# Minibinder variants against Helicobacter shikimate kinase

The target is shikimate kinase from Helicobacter.

Target sequence: MVLIGFMGSGKSTLSMRLSLTLGIPLISTDKMIEEMMQRSIPEIFDGFGEEVFRLKESEVFTKLCSLQIPHIIDCGGGFGAYQDVKKLGEVVFLNFRLEEILARLDQDEYSKRPLLHQSDLKELFHKRSKLYMQKADCVLENDCEIDRFVWERALNAPLLP

Starting binder: MLEELKKERDEQLAKYAVIFRKLIKIIKKSKDKKLNKKIKSQSDSAFDYLESFRKIIEELEKQ

This is the structural model for those sequences.
């Protein structure tokens, strides 16, 4: 299962809920990149630039294609938009409005996401939302739909392959 | 404080879903059609009840 959506849409929270509820291992693509480079996401952007970060996302994608067991994959915003994530499993898109995303972020989370500080944020949001929608197998647009998704997956989770 | 309540509610939703999954599995083995319908209806009601708590917490956040 692969979670995609714009940065700050709540992918990490939902990924953790699903991992704990279903007993399935959780992987964060952004955390993998931070471990590979031994730097935070902002430090990577400041020191190496976006182009290098996108190359690291491609390396992570290749590694994830080789996984032998099901995982919950929490995709960074760029990873979900630009990588062929349908090859990694069922794609779940958290499609919140930009205003809702910005209202949910505290200052610390806001500072951790360099692309949220861009002057053309609305344009980036719309461009990426189109890419996410093209890849989505399931779209969740509010907290009630998230709760129903968790509920139904917990009710119907297979015990065997 | 509201964030802690949200987290507690999210955990209860998952726990109830697991309980219903276990009950549904047991009841299917019994092949009791009445009990299958009852547990399905109770599952839907439990979800709605937990969802009502989320809505109340959301309203409190707007204050």
């Amino acid at each position: 299962m692969v979670l995609i959506g714009f940065m700050g849409s709540g992918k990490s929270t939902l990924s953790m809920r699903l991992s704990l509820t279903l007993g399935i291992p959780l992987i964060s693509t952004d955390k993998m990149i931070e471990e590979m480079m031994q730097r935070s996401i902002p430090e990577i952007f400041d020191g190496f630039g976006e182009e290098v970060f996108r190359l690291k996302e491609s390396e992570v994608f290749t590694k994830l294609c080789s996984l032998q067991i099901p995982h919950i994959i929490d995709c960074g915003g760029g990873f979900g938009a630009y990588q062929d994530v349908k090859k990694l499993g069922e794609v779940v898109f958290l499609n919140f409005r930009l205003e809702e995303i910005l209202a949910r972020l505290d200052q610390d989370e806001y500072s951790k996401r360099p692309l949220l500080h861009q002057s053309d944020l609305k344009e980036l949001f719309h461009k990426r939302s189109k890419l996410y929608m093209q890849k989505a197998d399931c779209v969740l647009e509010n907290d009630c739909e998230i709760d129903r998704f968790v509920w139904e997956r917990a009710l119907n989770a297979p015990l065997l392959p | 404080m509201l964030e802690e309540l949200k987290k507690e509610r999210d955990e209860q939703l998952a726990k109830y879903a697991v309980i219903f999954r276990k009950l549904i599995k047991i009841i299917k083995k019994s092949k009791d059609k009445k009990l299958n319908k009852k547990i399905k209806s109770q599952s839907d009601s439990a979800f709605d009840y937990l969802e009502s708590f989320r809505k109340i917490i959301e309203e409190l956040e707007k204050q």

Nothing here is measured: all structures and effects on binding are model predictions.

## Around the target's Arg17 and Trp151

The first variant carries D10V and F47V. Binder Asp10, in helix 1, forms a salt bridge with target Arg17, while Phe47, in helix 2, rests against target Asp147, Arg148 and Trp151. Following these mutations, predicted binding is sharply reduced. The variant cannot be placed reliably on the target. Losing either the charge or the broad aromatic ring could be responsible.

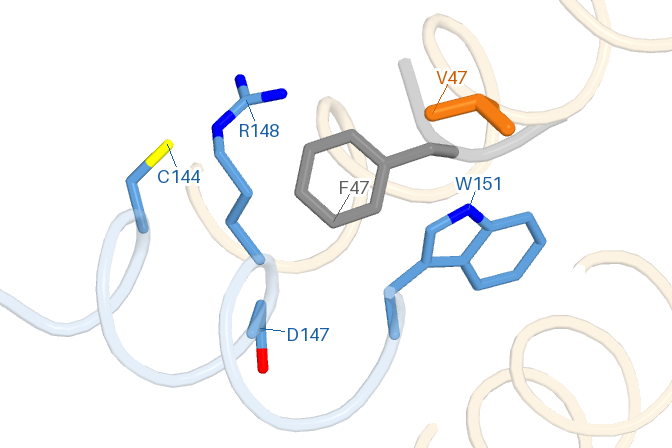
F47V near target Asp147, Arg148 and Trp151, overlaid on the earlier design's pose, with the old side chain gray, the new one orange and target residues blue. Each close-up shows one of several predicted models, with close polar atoms joined by dashes; a bond that most other predictions lack is treated as absent in the text.

K25M and F47R replace a helix 1 lysine touching target Leu159 and the same phenylalanine. With them, the binder likely ranks far below the starting design. Again no dependable binding mode emerges. An arginine at 47 might be repelled by target Arg148, though K25M could also contribute.

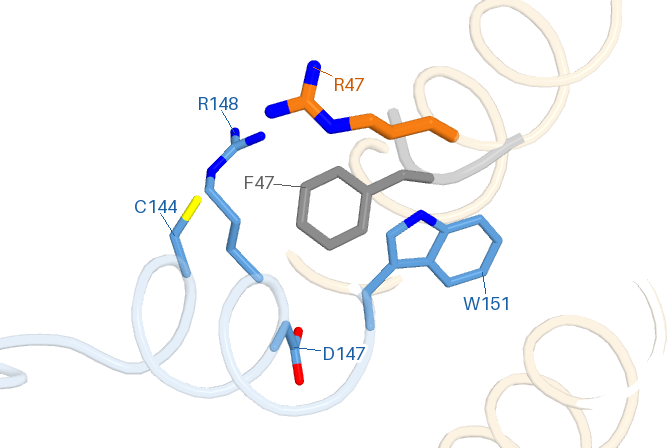
F47R near target Asp147, Arg148 and Trp151, overlaid on the earlier design's pose.

Y16T and I24K both lie in helix 1, where Tyr16 leans on target Trp151 and Ile24 grazes Leu155. Benchmarked against the start, this variant ranks higher for predicted binding and becomes the current lead. Thr16 still meets Trp151, and Lys24 brushes target Leu155 and Asn156. Binder Ala17 gains target Ala154, while Ala46 leaves Trp151. A smaller residue at 16 may let the helix settle differently, but the two mutations cannot be separated.

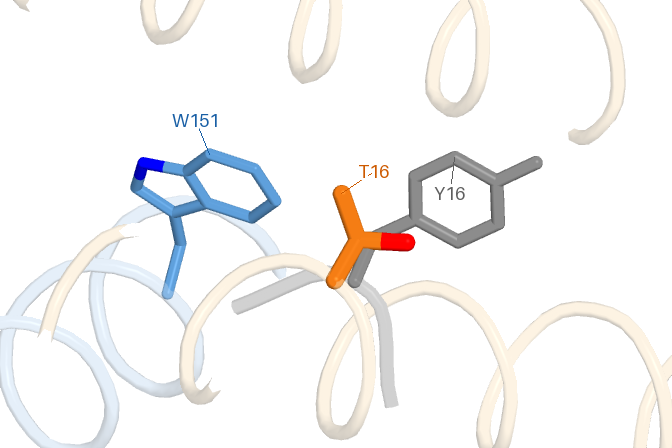
Y16T beside target Trp151.

A17I and F47Y enlarge binder Ala17, which sits against target Trp151 and Ala154, and add a hydroxyl to the ring beside Arg148 and Trp151. Following the pair, modelled binding drops steeply, and no trustworthy complex is found. Either addition may crowd the space around the tryptophan.

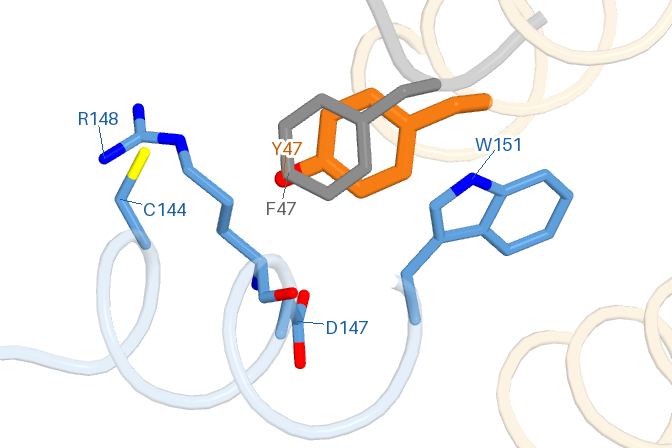
F47Y with target Cys144, Asp147, Arg148 and Trp151.

## Helix 2 and the target's Asp143 to Asp147

L50V and R54H alter binder Leu50, which only skims target Trp151, and Arg54, which lies against Asp143 and forms a salt bridge with Asp147. With both, the binder likely ranks far below the current lead. His54 hydrogen-bonds to Asp143, Val50 makes no lasting contact, and binder Leu13 loses target Val150. The shorter, mostly neutral histidine gives up the salt bridge, a plausible cost.

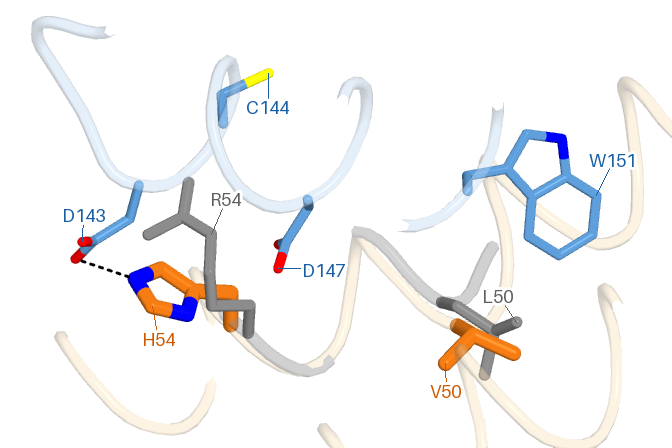
R54H and L50V with target Asp143, Asp147 and Trp151.

E51Q and R54K change binder Glu51, which touches target Cys144 near the like-charged Asp147, and the bridging Arg54. Benchmarked against the current lead, the variant ranks far lower for predicted binding. Gln51 shifts to Asp147, while Lys54 keeps the salt bridge and hydrogen-bonds to the Asp143 backbone. These contacts look favorable and do not explain the drop.

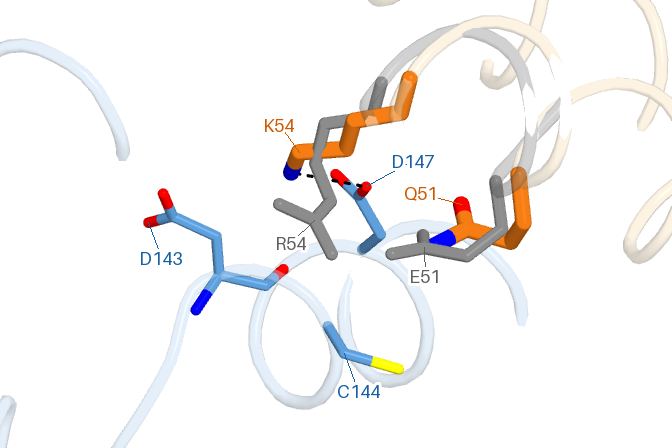
R54K and E51Q with target Asp143, Cys144 and Asp147.

## Along helix 1 and its neighbors in helix 2

D10N and F20Q put amides in place of binder Asp10, paired with target Arg17, and Phe20, which lies against Trp151. Following these mutations, computed binding is greatly reduced. Both new residues still touch their partners, but the salt bridge and the aromatic pairing are gone. Either loss could matter.

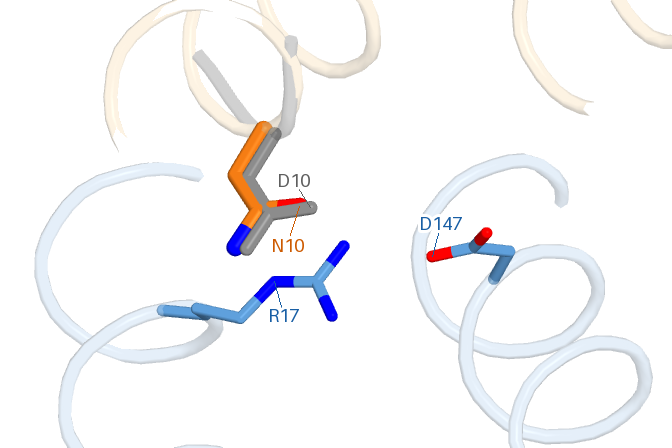
D10N with target Arg17 and Asp147.

R21T comes with F47Y at the ring beside target Trp151. Binder Arg21 hydrogen-bonds to the backbone of target Ala154 and Ala157 and runs along Leu155 and Leu159. With this pair, the binder likely falls far below the current lead. Its placement is uncertain. Threonine is probably too short to replace those backbone bonds, although Tyr47 is also suspect.

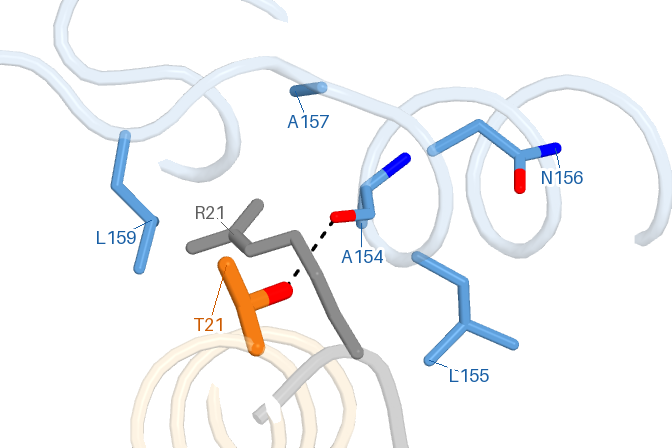
R21T with target Ala154, Leu155, Ala157 and Leu159.

D10E lengthens the binder's acidic partner for target Arg17, and E51L removes the charge beside Cys144. Benchmarked against the current lead, the variant ranks much lower for predicted binding. Glu10 keeps its salt bridge, and Leu51 touches Cys144 and Asp147. However, binder Arg54 gains Cys144 and loses its bridge to Asp147. Glu51 may help hold that arginine in position, one helical turn away.

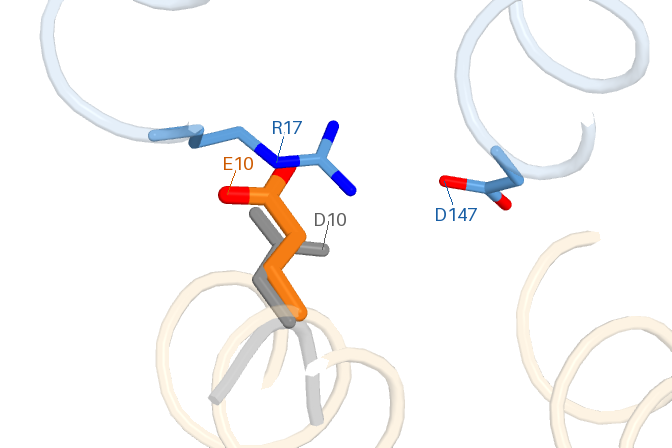
D10E with target Arg17 and Asp147.

A14V enlarges the binder alanine facing target Thr21, and E51K reverses the charge beside Cys144 and Asp147. Following these changes, predicted binding is reduced. Both residues keep their packing partners, and Lys51 forms no salt bridge with Asp147. The contacts offer no clear cause.

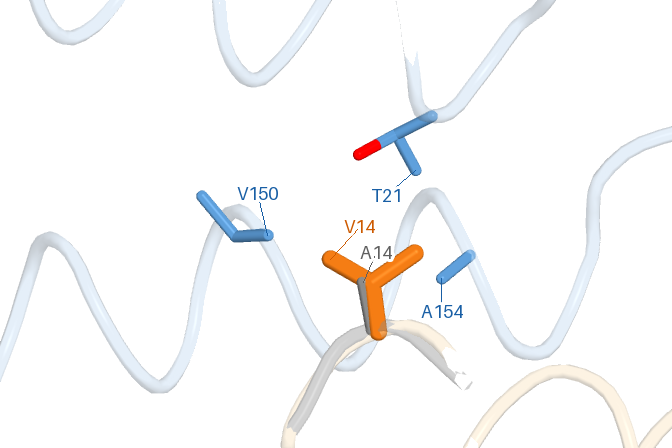
A14V with target Thr21, Val150 and Ala154.

D10E, at the contact with target Arg17, is now paired with L50G at the edge of Trp151. With them, the binder likely ranks below the current lead. Glu10 again bridges to Arg17, while Gly50 has no stable target contact. Binder Glu51 and Arg54 gain target Asp147 and Cys144 respectively, but Leu13 loses Val150 and Arg21 loses its bond to Ala157. Glycine may destabilize helix 2.

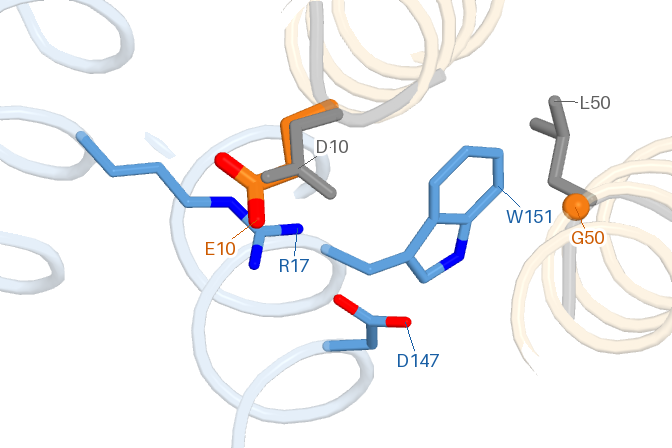
D10E and L50G with target Arg17, Asp147 and Trp151.

L50Y and R54L replace the binder leucine skimming target Trp151 and the arginine bridging to Asp147. Benchmarked against the current lead, the variant ranks far lower in the predictions. Tyr50 finds no consistent target contact, and Leu54 touches only Asp143. Leucine cannot answer the charge of this acidic patch, which probably contributes.

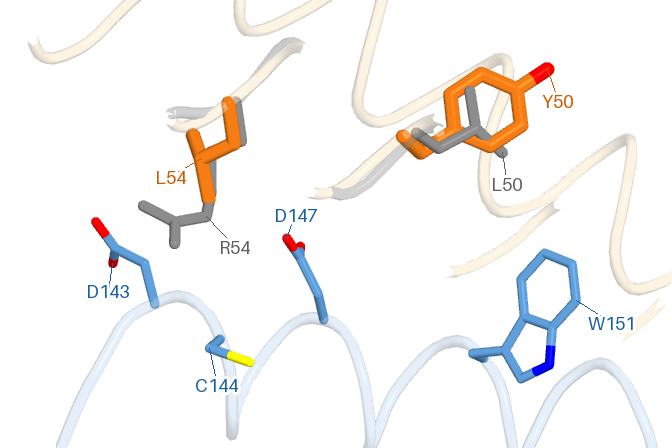
R54L and L50Y with target Asp143, Asp147 and Trp151.

## The target's C-terminal loop and the adjoining helices

K22F and K25H replace two helix 1 lysines that rest against target Leu159. Following these mutations, predicted binding is enhanced, and the variant becomes the current lead. Both rings keep contact with Leu159. Binder Arg54 gains target Cys144, while Arg21 loses its bond to Ala157. Rings plausibly cover the exposed leucine better than flexible, charged lysines do, though the gain belongs to the pair.

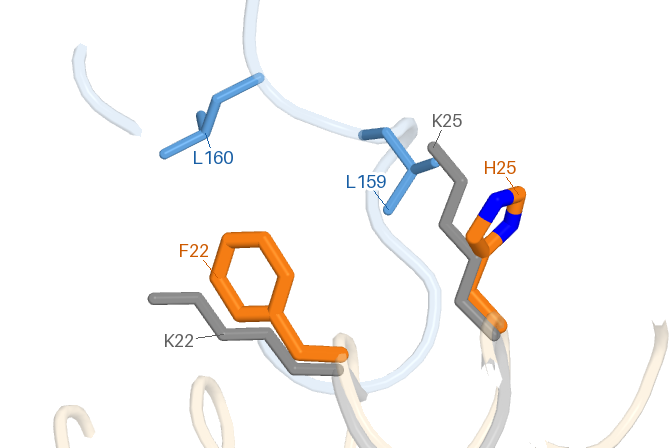
K22F and K25H with target Leu159 and Leu160.

R9Q and A17V change binder Arg9, salt-bridged to target Asp147 and near the like-charged Arg17, and binder Ala17, set against Trp151 and Ala154. With both, the binder likely ranks below the current lead. Gln9 only brushes Asp147. Val17 reaches target Leu155, while binder Arg21 loses it. The missing salt bridge or crowding at 17 could account for the decline.

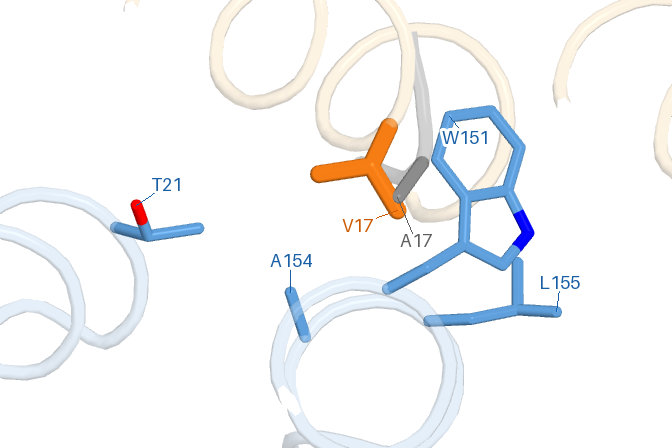
A17V with target Thr21, Trp151, Ala154 and Leu155.

L13H and E51S alter binder Leu13, nestled against target Asp147, Val150 and Trp151, and Glu51 beside Cys144. Benchmarked against the current lead, the variant ranks far lower for modelled binding. His13 keeps Asp147 and Trp151 but loses Val150, and Ser51 scarcely reaches Asp147. New contacts from binder Ser43 and Ala46 to Trp151 do not compensate. Shortening residue 51 may be the larger cost, since it gives up Cys144.

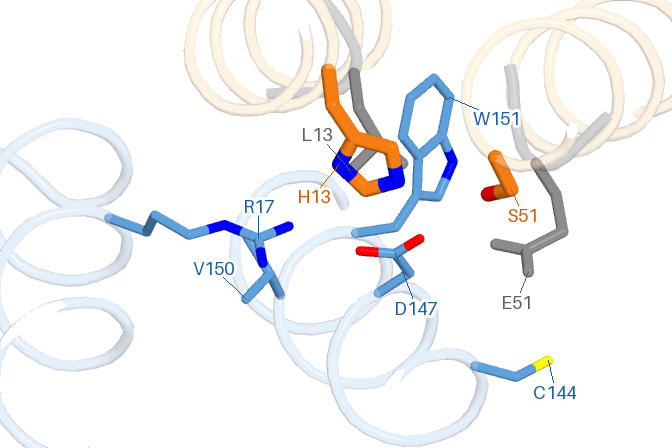
L13H and E51S with target Cys144, Asp147, Val150 and Trp151.

## Across the target's Arg17, Asp147 and Trp151

F47Y and R54D modify the binder ring on target Asp147, Arg148 and Trp151 and the arginine spanning Asp143, Cys144 and Asp147. Following this pair, predicted binding is severely reduced. Tyr47 hydrogen-bonds to the Arg148 backbone but leaves Asp147. Asp54 puts a negative charge near Asp147, probably turning attraction into repulsion.

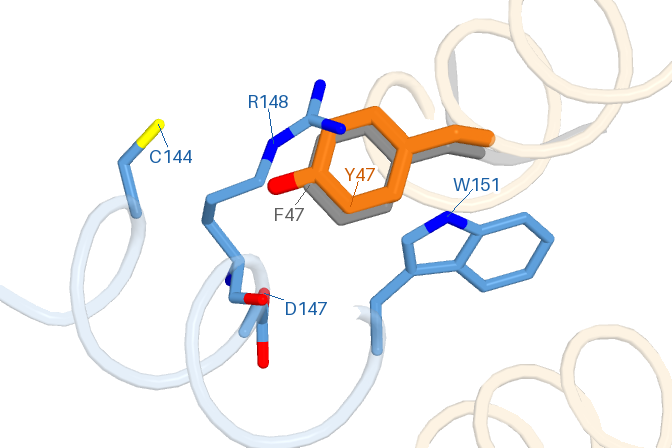
F47Y with target Cys144, Asp147, Arg148 and Trp151.

A14D and L50F replace binder Ala14, against target Thr21, and Leu50, at the fringe of Trp151. With these, the binder likely ranks above the current lead, and it takes that place. Asp14 forms a salt bridge with target Arg17, while Phe50 has no persistent target contact. Binder Phe20 gains target Leu155, and binder Arg21 bonds to the target's Thr21 backbone, although contacts from Leu13 to Val150 and from Ala17 to Ala154 lapse. The added charge pair is a plausible reason, but Phe50 could help by supporting the binder's fold.

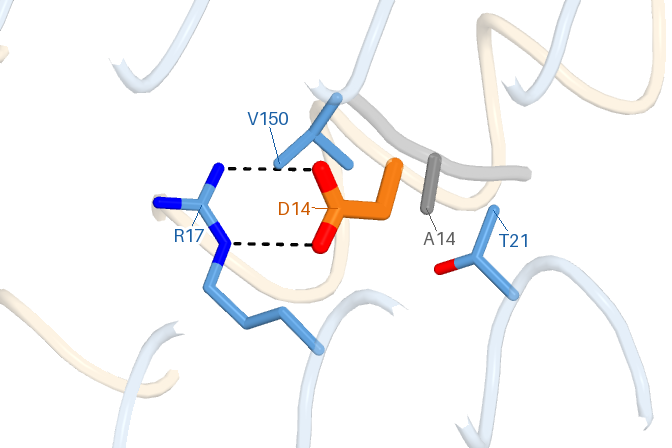
A14D with target Arg17, Thr21 and Val150.

D10I and L13H change binder Asp10, bridged to target Arg17, and Leu13, against Asp147 and Trp151. Benchmarked against the current lead, the variant ranks about equally for predicted binding and is not carried forward. Ile10 touches Arg17 without a salt bridge, while His13 hydrogen-bonds to it and keeps the leucine's contacts. With Asp14 present and His13 adding a bond, the charge at 10 may be dispensable.

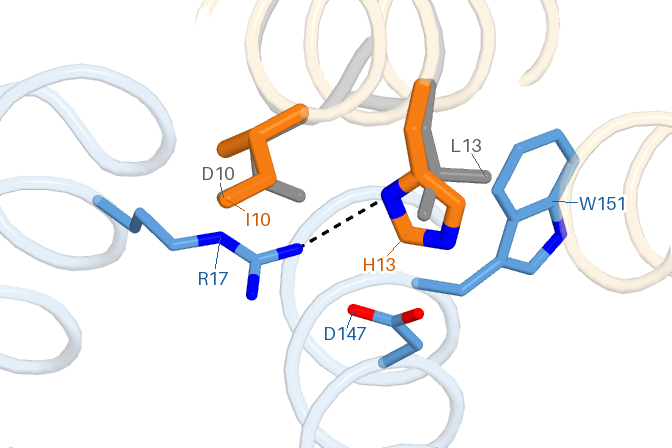
L13H and D10I with target Arg17, Asp147 and Trp151.

T16V and E51W replace binder Thr16, on target Trp151, and Glu51, against Cys144 and Asp147. Following these mutations, computed binding is strongly reduced. No credible complex is obtained. Valine is close to threonine in size, so the bulky tryptophan seems the likelier cause, though it is not tested alone.

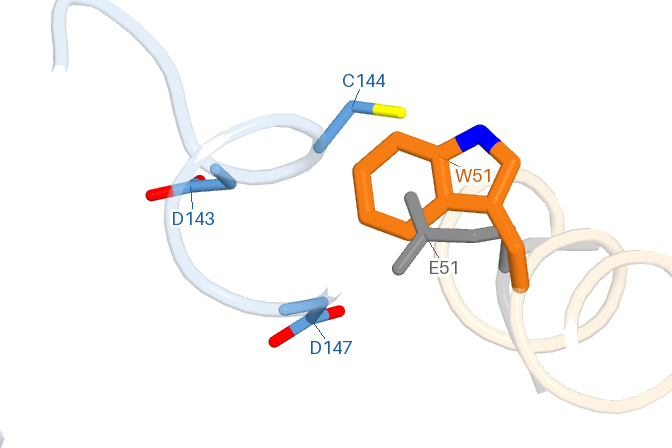
E51W with target Asp143, Cys144 and Asp147.

## What the target wants from a binder

The best design carries A14D, Y16T, K22F, I24K, K25H and L50F. Its modelled interface is confident, and its predicted binding is far better than that of the start.

Final binder: MLEELKKERDEQLDKTAVIFRFLKHIIKKSKDKKLNKKIKSQSDSAFDYFESFRKIIEELEKQ

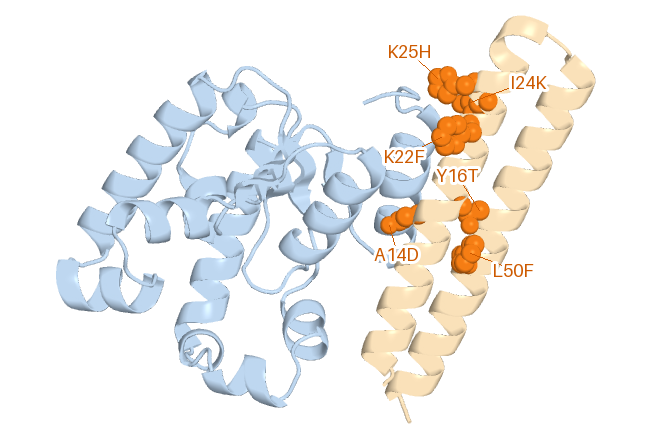
The final complex, with the target pale blue, the binder pale orange and side chains that differ from the start as orange spheres.

Because mutations come in pairs, preferences at single positions remain inferences. The predictions favor a largely nonpolar cradle for target Trp151, built from binder Leu13, Phe20 and Phe47, with small residues at 16 and 17 and a hydrogen bond from Ser43. Histidine can be tolerated at 13 in some settings.

Around that center, they favor matched charges: binder Arg9 and Arg54 for target Asp147, and Asp14, alongside Asp10, for target Arg17. Binder Glu51 is best kept despite its nearness to Asp147, since every variant replacing it ranks lower. Position 50 hardly meets the target, and phenylalanine is accommodated there.

Toward the target's C terminus, the predictions favor binder Arg21 for backbone hydrogen bonds, Lys24 for a bond to Asn156, and rings at 22 and 25 over Leu159. They argue against enlarging binder Ala17 and against replacing Phe47 or Arg54, even with close relatives such as tyrosine or lysine.